# Fitting a minibinder to an acyl carrier protein

How does a helical binder cover an oily surface ringed with charges? This site, on an acyl carrier protein from a Gammaproteobacteria bacterium, sets aromatic and aliphatic side chains beside acidic and basic ones. A partner has to bury the former without stranding the latter.

Target sequence: MSQQIEDYIVTHIAERRGIAEGEVDRQADMFENGYIDSLAVFNMILLLEERFGVRLTEQTLVDPSIYTVHGLAATIGRQIAGT

Starting binder, 84 residues: QEEEEDEEVFEKKIDKVIPKSKDEEEAEPVLTELVKEIVKNRGKYPPKAVLVLLKRLIDFIREIYGEPAASEFIELLKEALAAQ

Predicted complex (target, then binder):
């Protein structure tokens, strides 16, 4: 489940940045070196919430661990399992 | 600490624009202005702080003005992002 979500996120980032999916570092902080801006990440989170039927809380969003591709996918996977 | 102070300033700017009316149809022009301010100013603040504030704002709009108003704000935000 989280690998599927992770792949979905990678596709969106690669498309937005015009790069190959293999160039997306799944472990790097998405905001490092201006990789992706806050509104783009927020829009992606909204898309993920709609796609996977979850709603991330403010408490979740303050956790710095979610701002990697891997961390975001794992967080959404846990939310799905809890529903 | 200075990033936290910047976050607080950004939050206060957003709070000033938040609609005082509970009628969602009267709120639409204010929601459009909120989106413009967020898009204009997001680069001045830490990106994670902007993200948390957007979530707080959407949750506030939903709680006070209902789901249709929150959905309208979200759609306006998506349109502003697509225009970039």
């Amino acid at each position: 489940m989280s690998q599927q979500i992770e792949d979905y996120i990678v596709t969106h980032i690669a498309e937005r940045r015009g790069i190959a999916e293999g160039e997306v570092d799944r472990q790097a902080d998405m905001f490092e070196n201006g990789y992706i801006d806050s509104l783009a990440v927020f829009n992606m989170i909204l898309l993920l919430e709609e796609r996977f039927g979850v709603r991330l809380t403010e408490q979740t969003l303050v956790d710095p661990s979610i701002y990697t591709v891997h961390g975001l996918a794992a967080t959404i996977g846990r939310q799905i399992a809890g529903t | 600490q200075e990033e936290e102070e910047d976050e607080e300033v950004f939050e206060k700017k957003i709070d000033k624009v938040i609609p005082k009316s509970k009628d969602e149809e009267e709120a639409e022009p204010v929601l459009t202005e909120l989106v413009k301010e967020i898009v204009k100013n997001r680069g001045k603040y830490p990106p994670k702080a902007v993200l948390v504030l957007l979530k707080r704002l959407i949750d506030f709009i939903r709680e006070i003005y209902g789901e249709p108003a929150a959905s309208e704000f979200i759609e306006l935000l998506k349109e502003a992002l697509a225009a970039q």

The structures here are models, and every effect on binding comes from a calculation rather than an experiment. Each design is built from, and compared with, the best one so far, called the working design. Mutations are always in the binder, and the residues they touch belong to the target.

## Helices 3 and 4 of the binder

Binder Ile74, in helix 4, rests against target Leu46. What does I74K do?

Result: The design is predicted to bind better and becomes the working design. Lysine keeps the Leu46 contact, and binder Leu77 gains one with target Leu39. The new charge sits near target Arg55, a like charge, but may suit a target that is acidic overall.

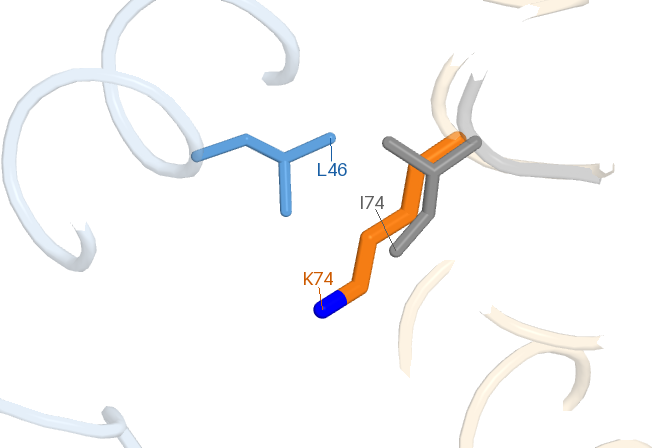
I74K beside target Leu46, with the old side chain gray, the new one orange and target residues blue. These views use one predicted model apiece and draw its polar contacts as dashes; a bond that most other predictions lack is treated as absent in the text.

Binder Leu54 lies on target Phe42, while Leu81 touches Arg16, Leu39, Ala40 and Asn43. What follows from L54F with L81A?

Result: Predicted binding is about the same, so neither is kept. Phe54 adds Leu39 to its contacts, and Ala81 retains only Leu39. A gain and a loss may cancel.

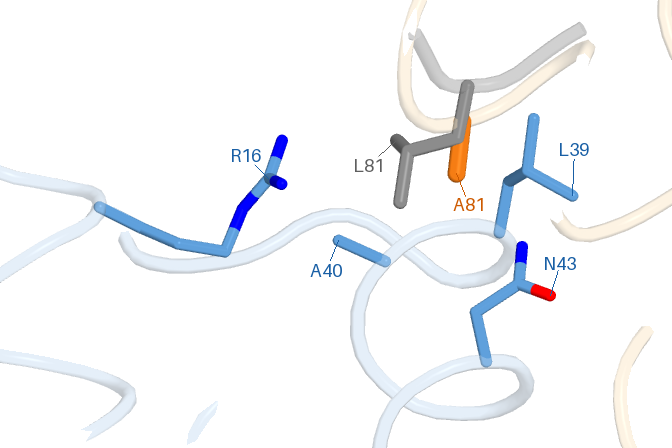
L81A with target Arg16, Leu39, Ala40 and Asn43.

Binder Lys48 forms a salt bridge with Asp29 and leans on Phe31 and Tyr67. How does K48R fare alongside L54I, at the Phe42 contact?

Result: The pair is expected to reduce affinity and is dropped. Arg48 keeps the aromatic contacts but loses the salt bridge, a possible cause. Ile54 still meets Phe42, though its branching could also matter.

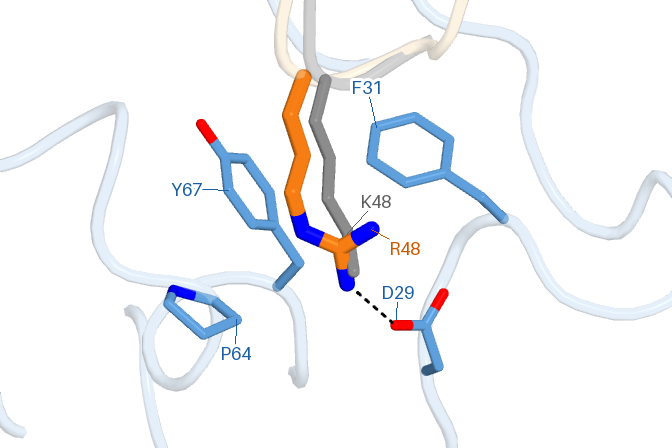
K48R with target Asp29, Phe31, Pro64 and Tyr67.

Binder Glu79 has no lasting contact with the target. Does E79A matter?

Result: Predicted affinity is essentially unchanged, and the mutation is left out. Alanine makes no steady contact either, which probably explains the indifference despite small shifts elsewhere.

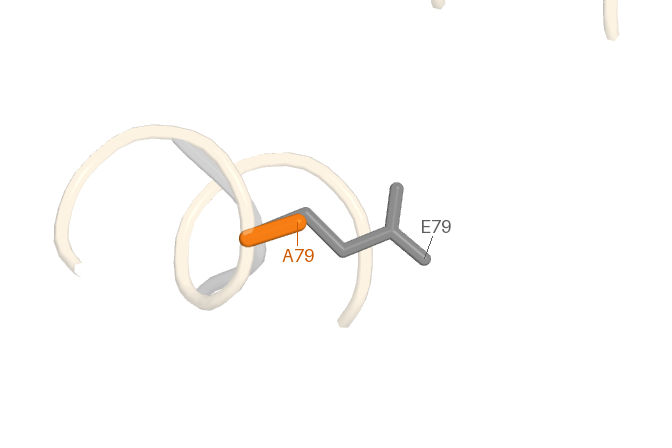
E79A, with no target residue close enough to draw.

Binder Val50 sits against Ser38, and Arg56 pairs with Glu58. What about V50K with R56W?

Result: This design is predicted to bind far worse and is discarded. It has no reliable modelled placement, so its contacts cannot be read. Crowding Ser38 and removing a salt bridge are both plausible causes.

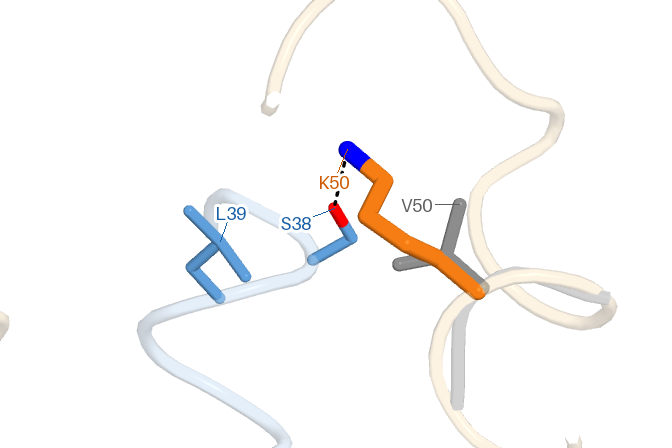
V50K with target Ser38 and Leu39.

Binder Lys55 hydrogen-bonds to the Leu56 backbone and touches Thr57, Glu58 and Leu61, close to target Arg55. What if K55E joins L54E, over Phe42?

Result: A large drop in affinity is expected, and both are rejected. Again the binding arrangement is uncertain. Carboxylates probably suit neither the oily Phe42 surface nor the neighborhood of acidic Glu58.

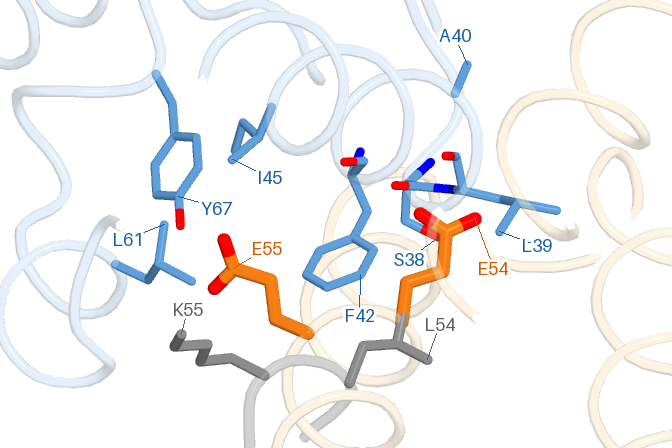
K55E and L54E laid onto the earlier design's pose, with target residues including Phe42, Ile45 and Leu61.

## The aromatic patch and its borders

Binder Leu51 touches Phe31, Ser38, Val41, Phe42 and Tyr67, whereas Leu76 has no steady partner. What comes of L51V with L76K?

Result: Together they are expected to enhance affinity, and both enter the working design. Val51 touches just Ser38 and Tyr67, and Lys76 stays off the target. Binder Lys78 gains a backbone hydrogen bond to Asn43, and Lys74 no longer sits close to target Arg55. The helices may settle more comfortably, but neither mutation can be credited alone.

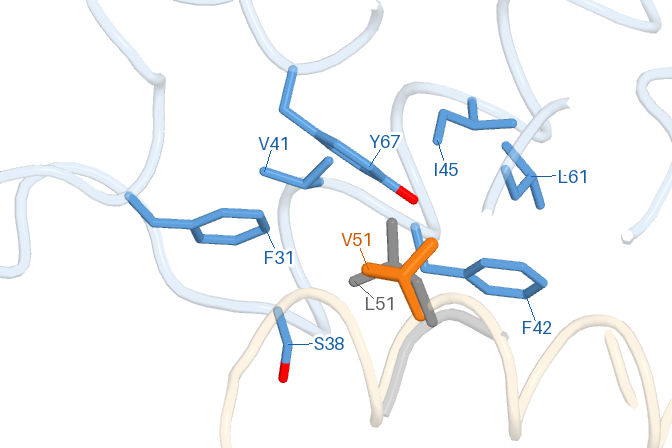
L51V with target residues including Phe31, Ser38, Phe42 and Tyr67.

Binder Lys55 reaches the Leu56 loop, and Leu81 sits by Arg16 and Leu39. What do K55A and L81I bring?

Result: Binding is predicted to stay about level, and neither is retained. Ala55 touches only Glu58, Ile81 keeps Leu39 and Asn43, and binder residues 77 and 78 lose their backbone hydrogen bonds to Asn43. New contacts from binder Asp59 to Thr57 and the Glu58 backbone may compensate.

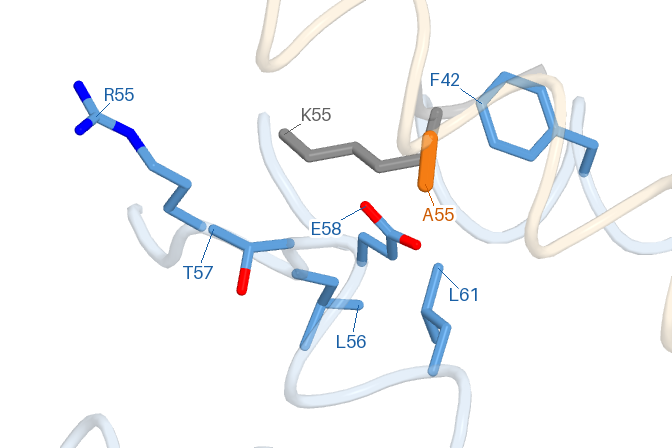
K55A with target residues including Arg55, Leu56, Thr57 and Glu58.

Binder Arg42, in helix 2, pairs with Asp37 and touches Leu39. How does R42Y do with L54W, over target Phe42?

Result: The design is predicted to bind much worse and is set aside. Tyr42 only grazes Ser38, while Trp54 spreads across Ser38, Leu39 and Phe42. The lost salt bridge, the bulky indole, or both could be responsible.

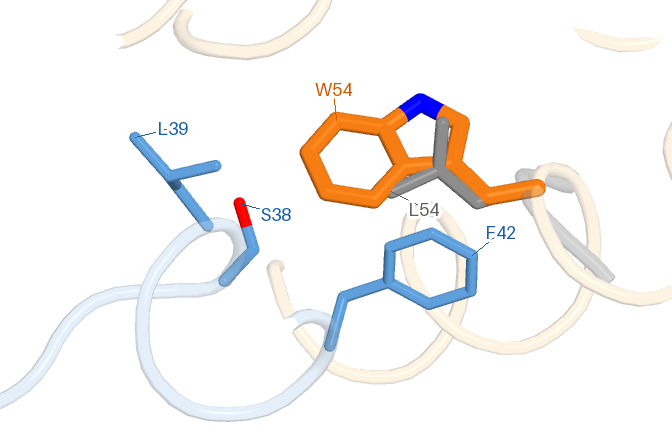
L54W with target Ser38, Leu39 and Phe42.

Binder Lys48 pairs with Asp29, and Ala80 just brushes Leu39. What happens with K48L and A80I?

Result: Affinity is expected to fall sharply, so neither stays. Leu48 touches Phe31, Val41, Ile66 and Tyr67, while Ile80 finds no steady partner. The salt bridges to Asp29 and Asp37 both vanish, and extra oily contact apparently cannot replace them.

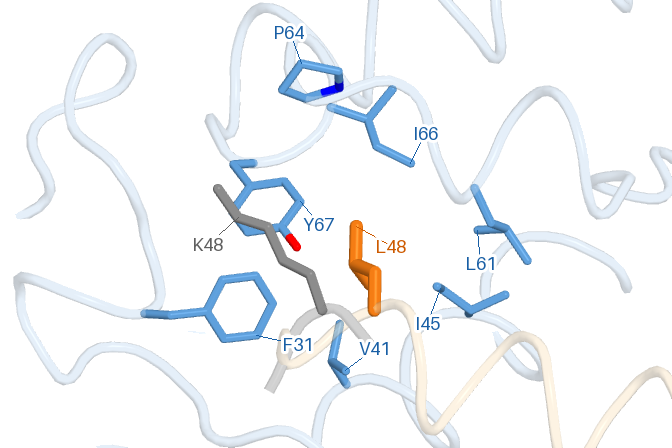
K48L with target residues including Phe31, Val41, Ile66 and Tyr67.

Binder Leu54 and Leu77 share target Phe42, and Leu77 also contacts Leu39 and Asn43. What is the effect of L54Y with L77V?

Result: This pair is predicted to bind worse and is dropped. Tyr54 reaches Leu39 and Phe42, but Val77 keeps only Leu39, and the backbone hydrogen bonds to Asn43 disappear. Valine may be too short to hold helix 4 in place.

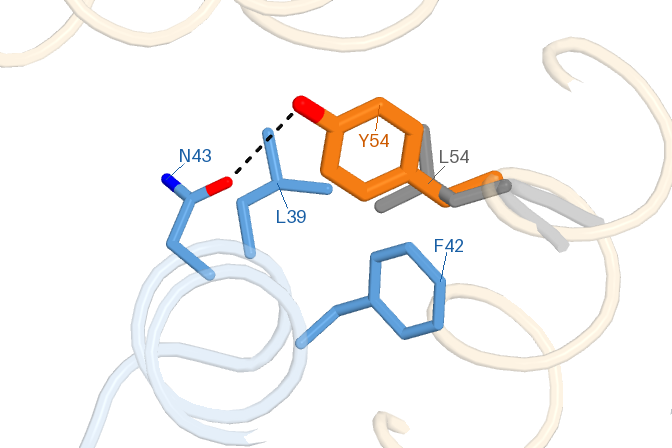
L54Y with target Leu39, Phe42 and Asn43.

Binder Lys78 makes a backbone hydrogen bond to Asn43. What if K78M accompanies L54H, at Phe42?

Result: The mutations are expected to reduce affinity greatly and are discarded. Met78 trades the hydrogen bond for contact with Leu47, and His54 stays on Phe42. A polar ring on an oily surface may add to the cost.

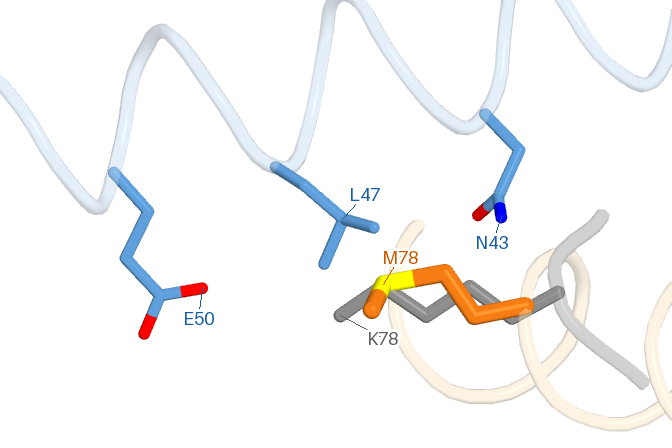
K78M with target Asn43, Leu47 and Glu50.

## The Leu56 loop and the Asn43 side of the site

Binder Lys55 lies along the target's Leu56 loop, and Leu81 spans Arg16 to Asn43. How do K55G and L81I compare?

Result: Little change in affinity is predicted, and the working design stands. Gly55 only skims Phe42, Glu58 and Leu61, and Ile81 keeps just Leu39. Binder Val51 now reaches Leu61 and Asp59 reaches Thr57, perhaps making up for the losses.

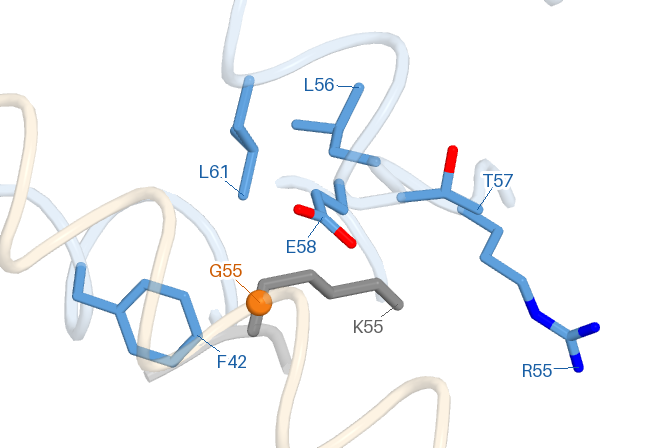
K55G with target residues including Arg55, Leu56, Glu58 and Leu61.

Binder Lys48 holds Asp29, and Lys78 holds Asn43. What follows from K48A with K78L?

Result: The design is predicted to bind worse and is not kept. Ala48 touches only Tyr67, and Leu78 rests on Asn43 without the hydrogen bond. Either missing polar link could account for this.

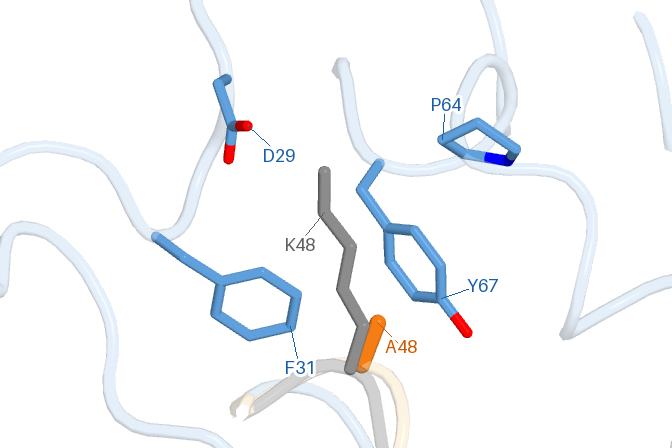
K48A with target Asp29, Phe31, Pro64 and Tyr67.

Binder Leu54 covers Phe42, and Lys74 covers Leu46. What about L54M with K74F?

Result: They are expected to reduce affinity, and both are dropped. Met54 adds Leu39, and Phe74 adds Phe42 and Asn43, but binder Lys55 leaves Thr57 and Glu58. The new packing may displace helix 3, or the lost positive charge may matter.

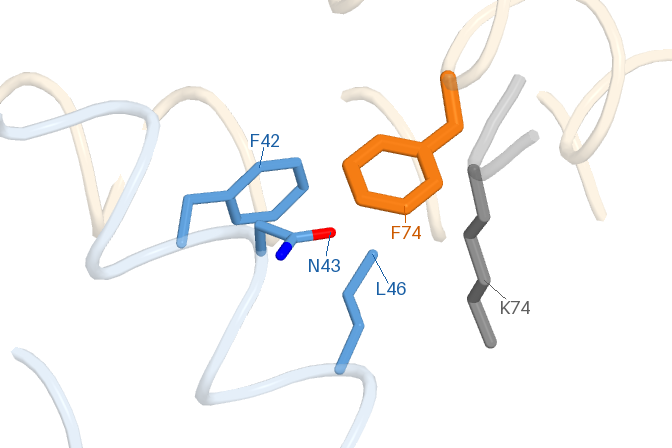
K74F with target Phe42, Asn43 and Leu46.

Binder Leu81 touches Arg16, Leu39, Ala40 and Asn43. What does L81I do alone?

Result: It is predicted to bind worse, so leucine stays. Isoleucine loses Arg16 and Ala40, and the backbone hydrogen bonds from binder residues 77 and 78 to Asn43 break. Branching next to the backbone probably shifts helix 4. This suggests that K55A and K55G each offset a real cost when paired with L81I.

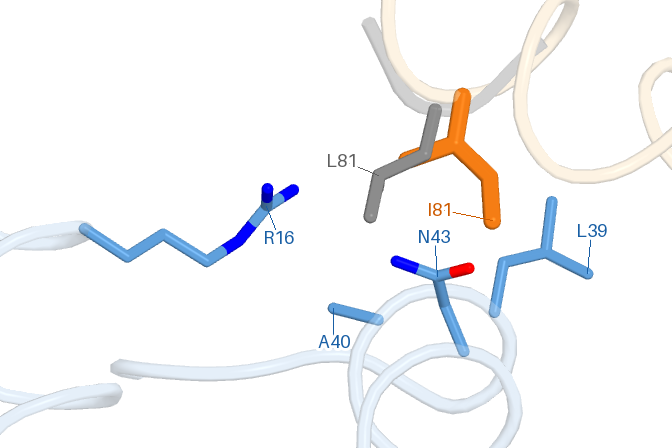
L81I with target Arg16, Leu39, Ala40 and Asn43.

## The ends of helix 3 and the charged rim

Binder Pro47 sits on Phe31 and Ser38, while Arg62 lies near the like charge of target Arg55. What comes of P47S with R62A?

Result: Much worse binding is predicted, and the pair is rejected. Ser47 keeps the same partners, Ala62 has none, and helix 4 loses its hydrogen bonds to Asn43. Proline's rigidity may help position the binder, but the local contacts do not explain so large a drop.

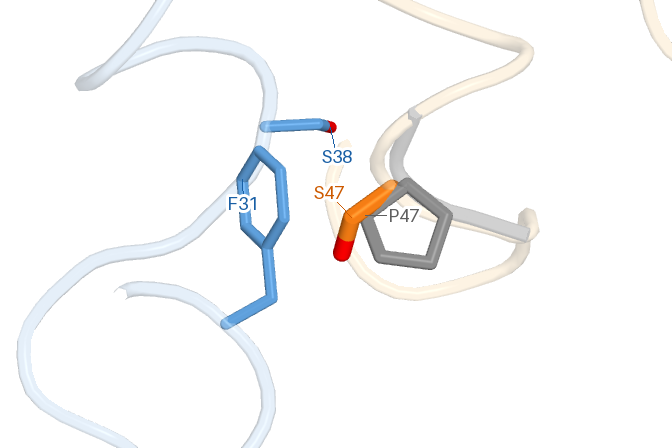
P47S with target Phe31 and Ser38.

Binder Val51 touches Ser38 and Tyr67, and Leu81 covers Leu39 and its neighbors. How do V51N and L81G fare?

Result: The design is expected to lose a great deal of affinity and is discarded. Asn51 meets Phe42 and hydrogen-bonds to Tyr67, Gly81 has only a backbone hydrogen bond to Arg16, and binder Lys48 loses Asp29. The new bonds probably cannot repay the lost packing and salt bridge.

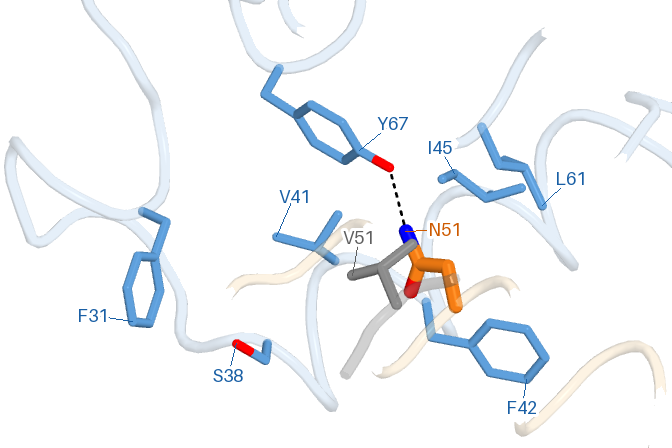
V51N with target residues including Phe31, Ser38, Phe42 and Tyr67.

Binder Arg42 pairs with Asp37, and Lys55 bonds to the Leu56 backbone. What if they exchange side chains, through R42K and K55R?

Result: The design is predicted to bind better, and both mutations are kept. Lys42 preserves the Asp37 and Leu39 contacts. Binder Arg55 keeps the Leu56 bond and adds a salt bridge to Glu49, while binder Asp59 pairs with target Arg55. This charge network is a likely reason, though neither mutation is tested alone.

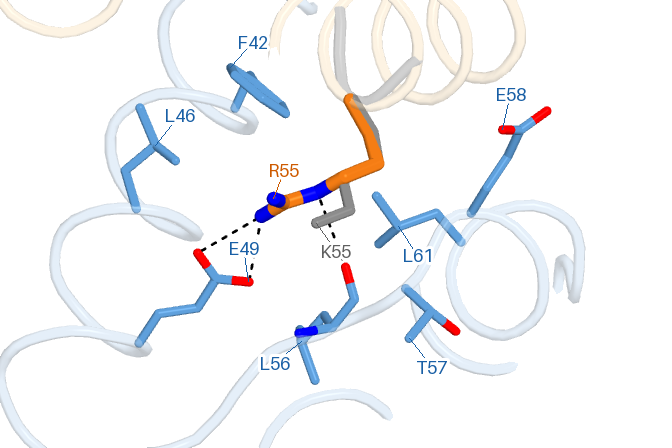
K55R with target residues including Glu49, Leu56, Glu58 and Leu61.

## What this target wants

That last design is the best overall. It carries R42K, L51V, K55R, I74K and L76K, has a confidently modelled interface, and is predicted to bind far better than the starting binder.

Final sequence: QEEEEDEEVFEKKIDKVIPKSKDEEEAEPVLTELVKEIVKNKGKYPPKAVVVLLRRLIDFIREIYGEPAASEFKEKLKEALAAQ

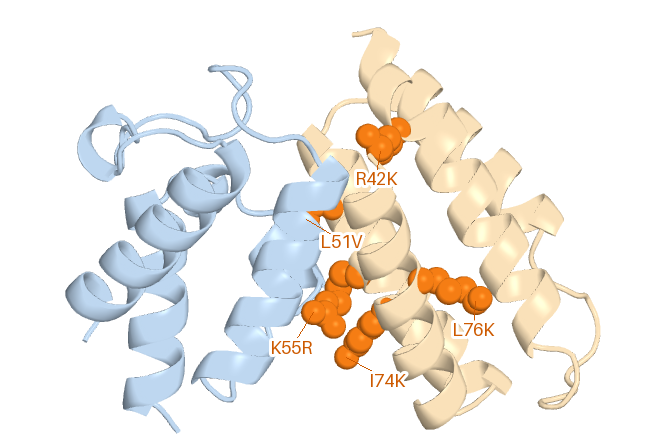
The final complex, with the target pale blue, the binder pale orange and side chains that differ from the start as orange spheres.

The predictions favor a core of modestly sized nonpolar side chains. Binder Pro47, Val50 and Val51 cover target Phe31, Ser38 and Tyr67, and binder Leu54, Ile58 and Leu77 surround target Phe42. Leucine suits position 81, where it seems to help helix 4 keep its backbone hydrogen bonds to Asn43.

Around that core, they favor positive binder residues facing target acids: Lys42 at Asp37, Lys48 at Asp29, Arg55 at Glu49 and Arg56 at Glu58. Binder Asp59 answers the target's own Arg55, and lysine is preferred to isoleucine at position 74.

They argue against isoleucine at 81 and, less firmly because those mutations come in pairs, against polar or very bulky residues at 54 and against trading the rim's salt bridges for oily contact. More contacts alone do not mean better predicted binding.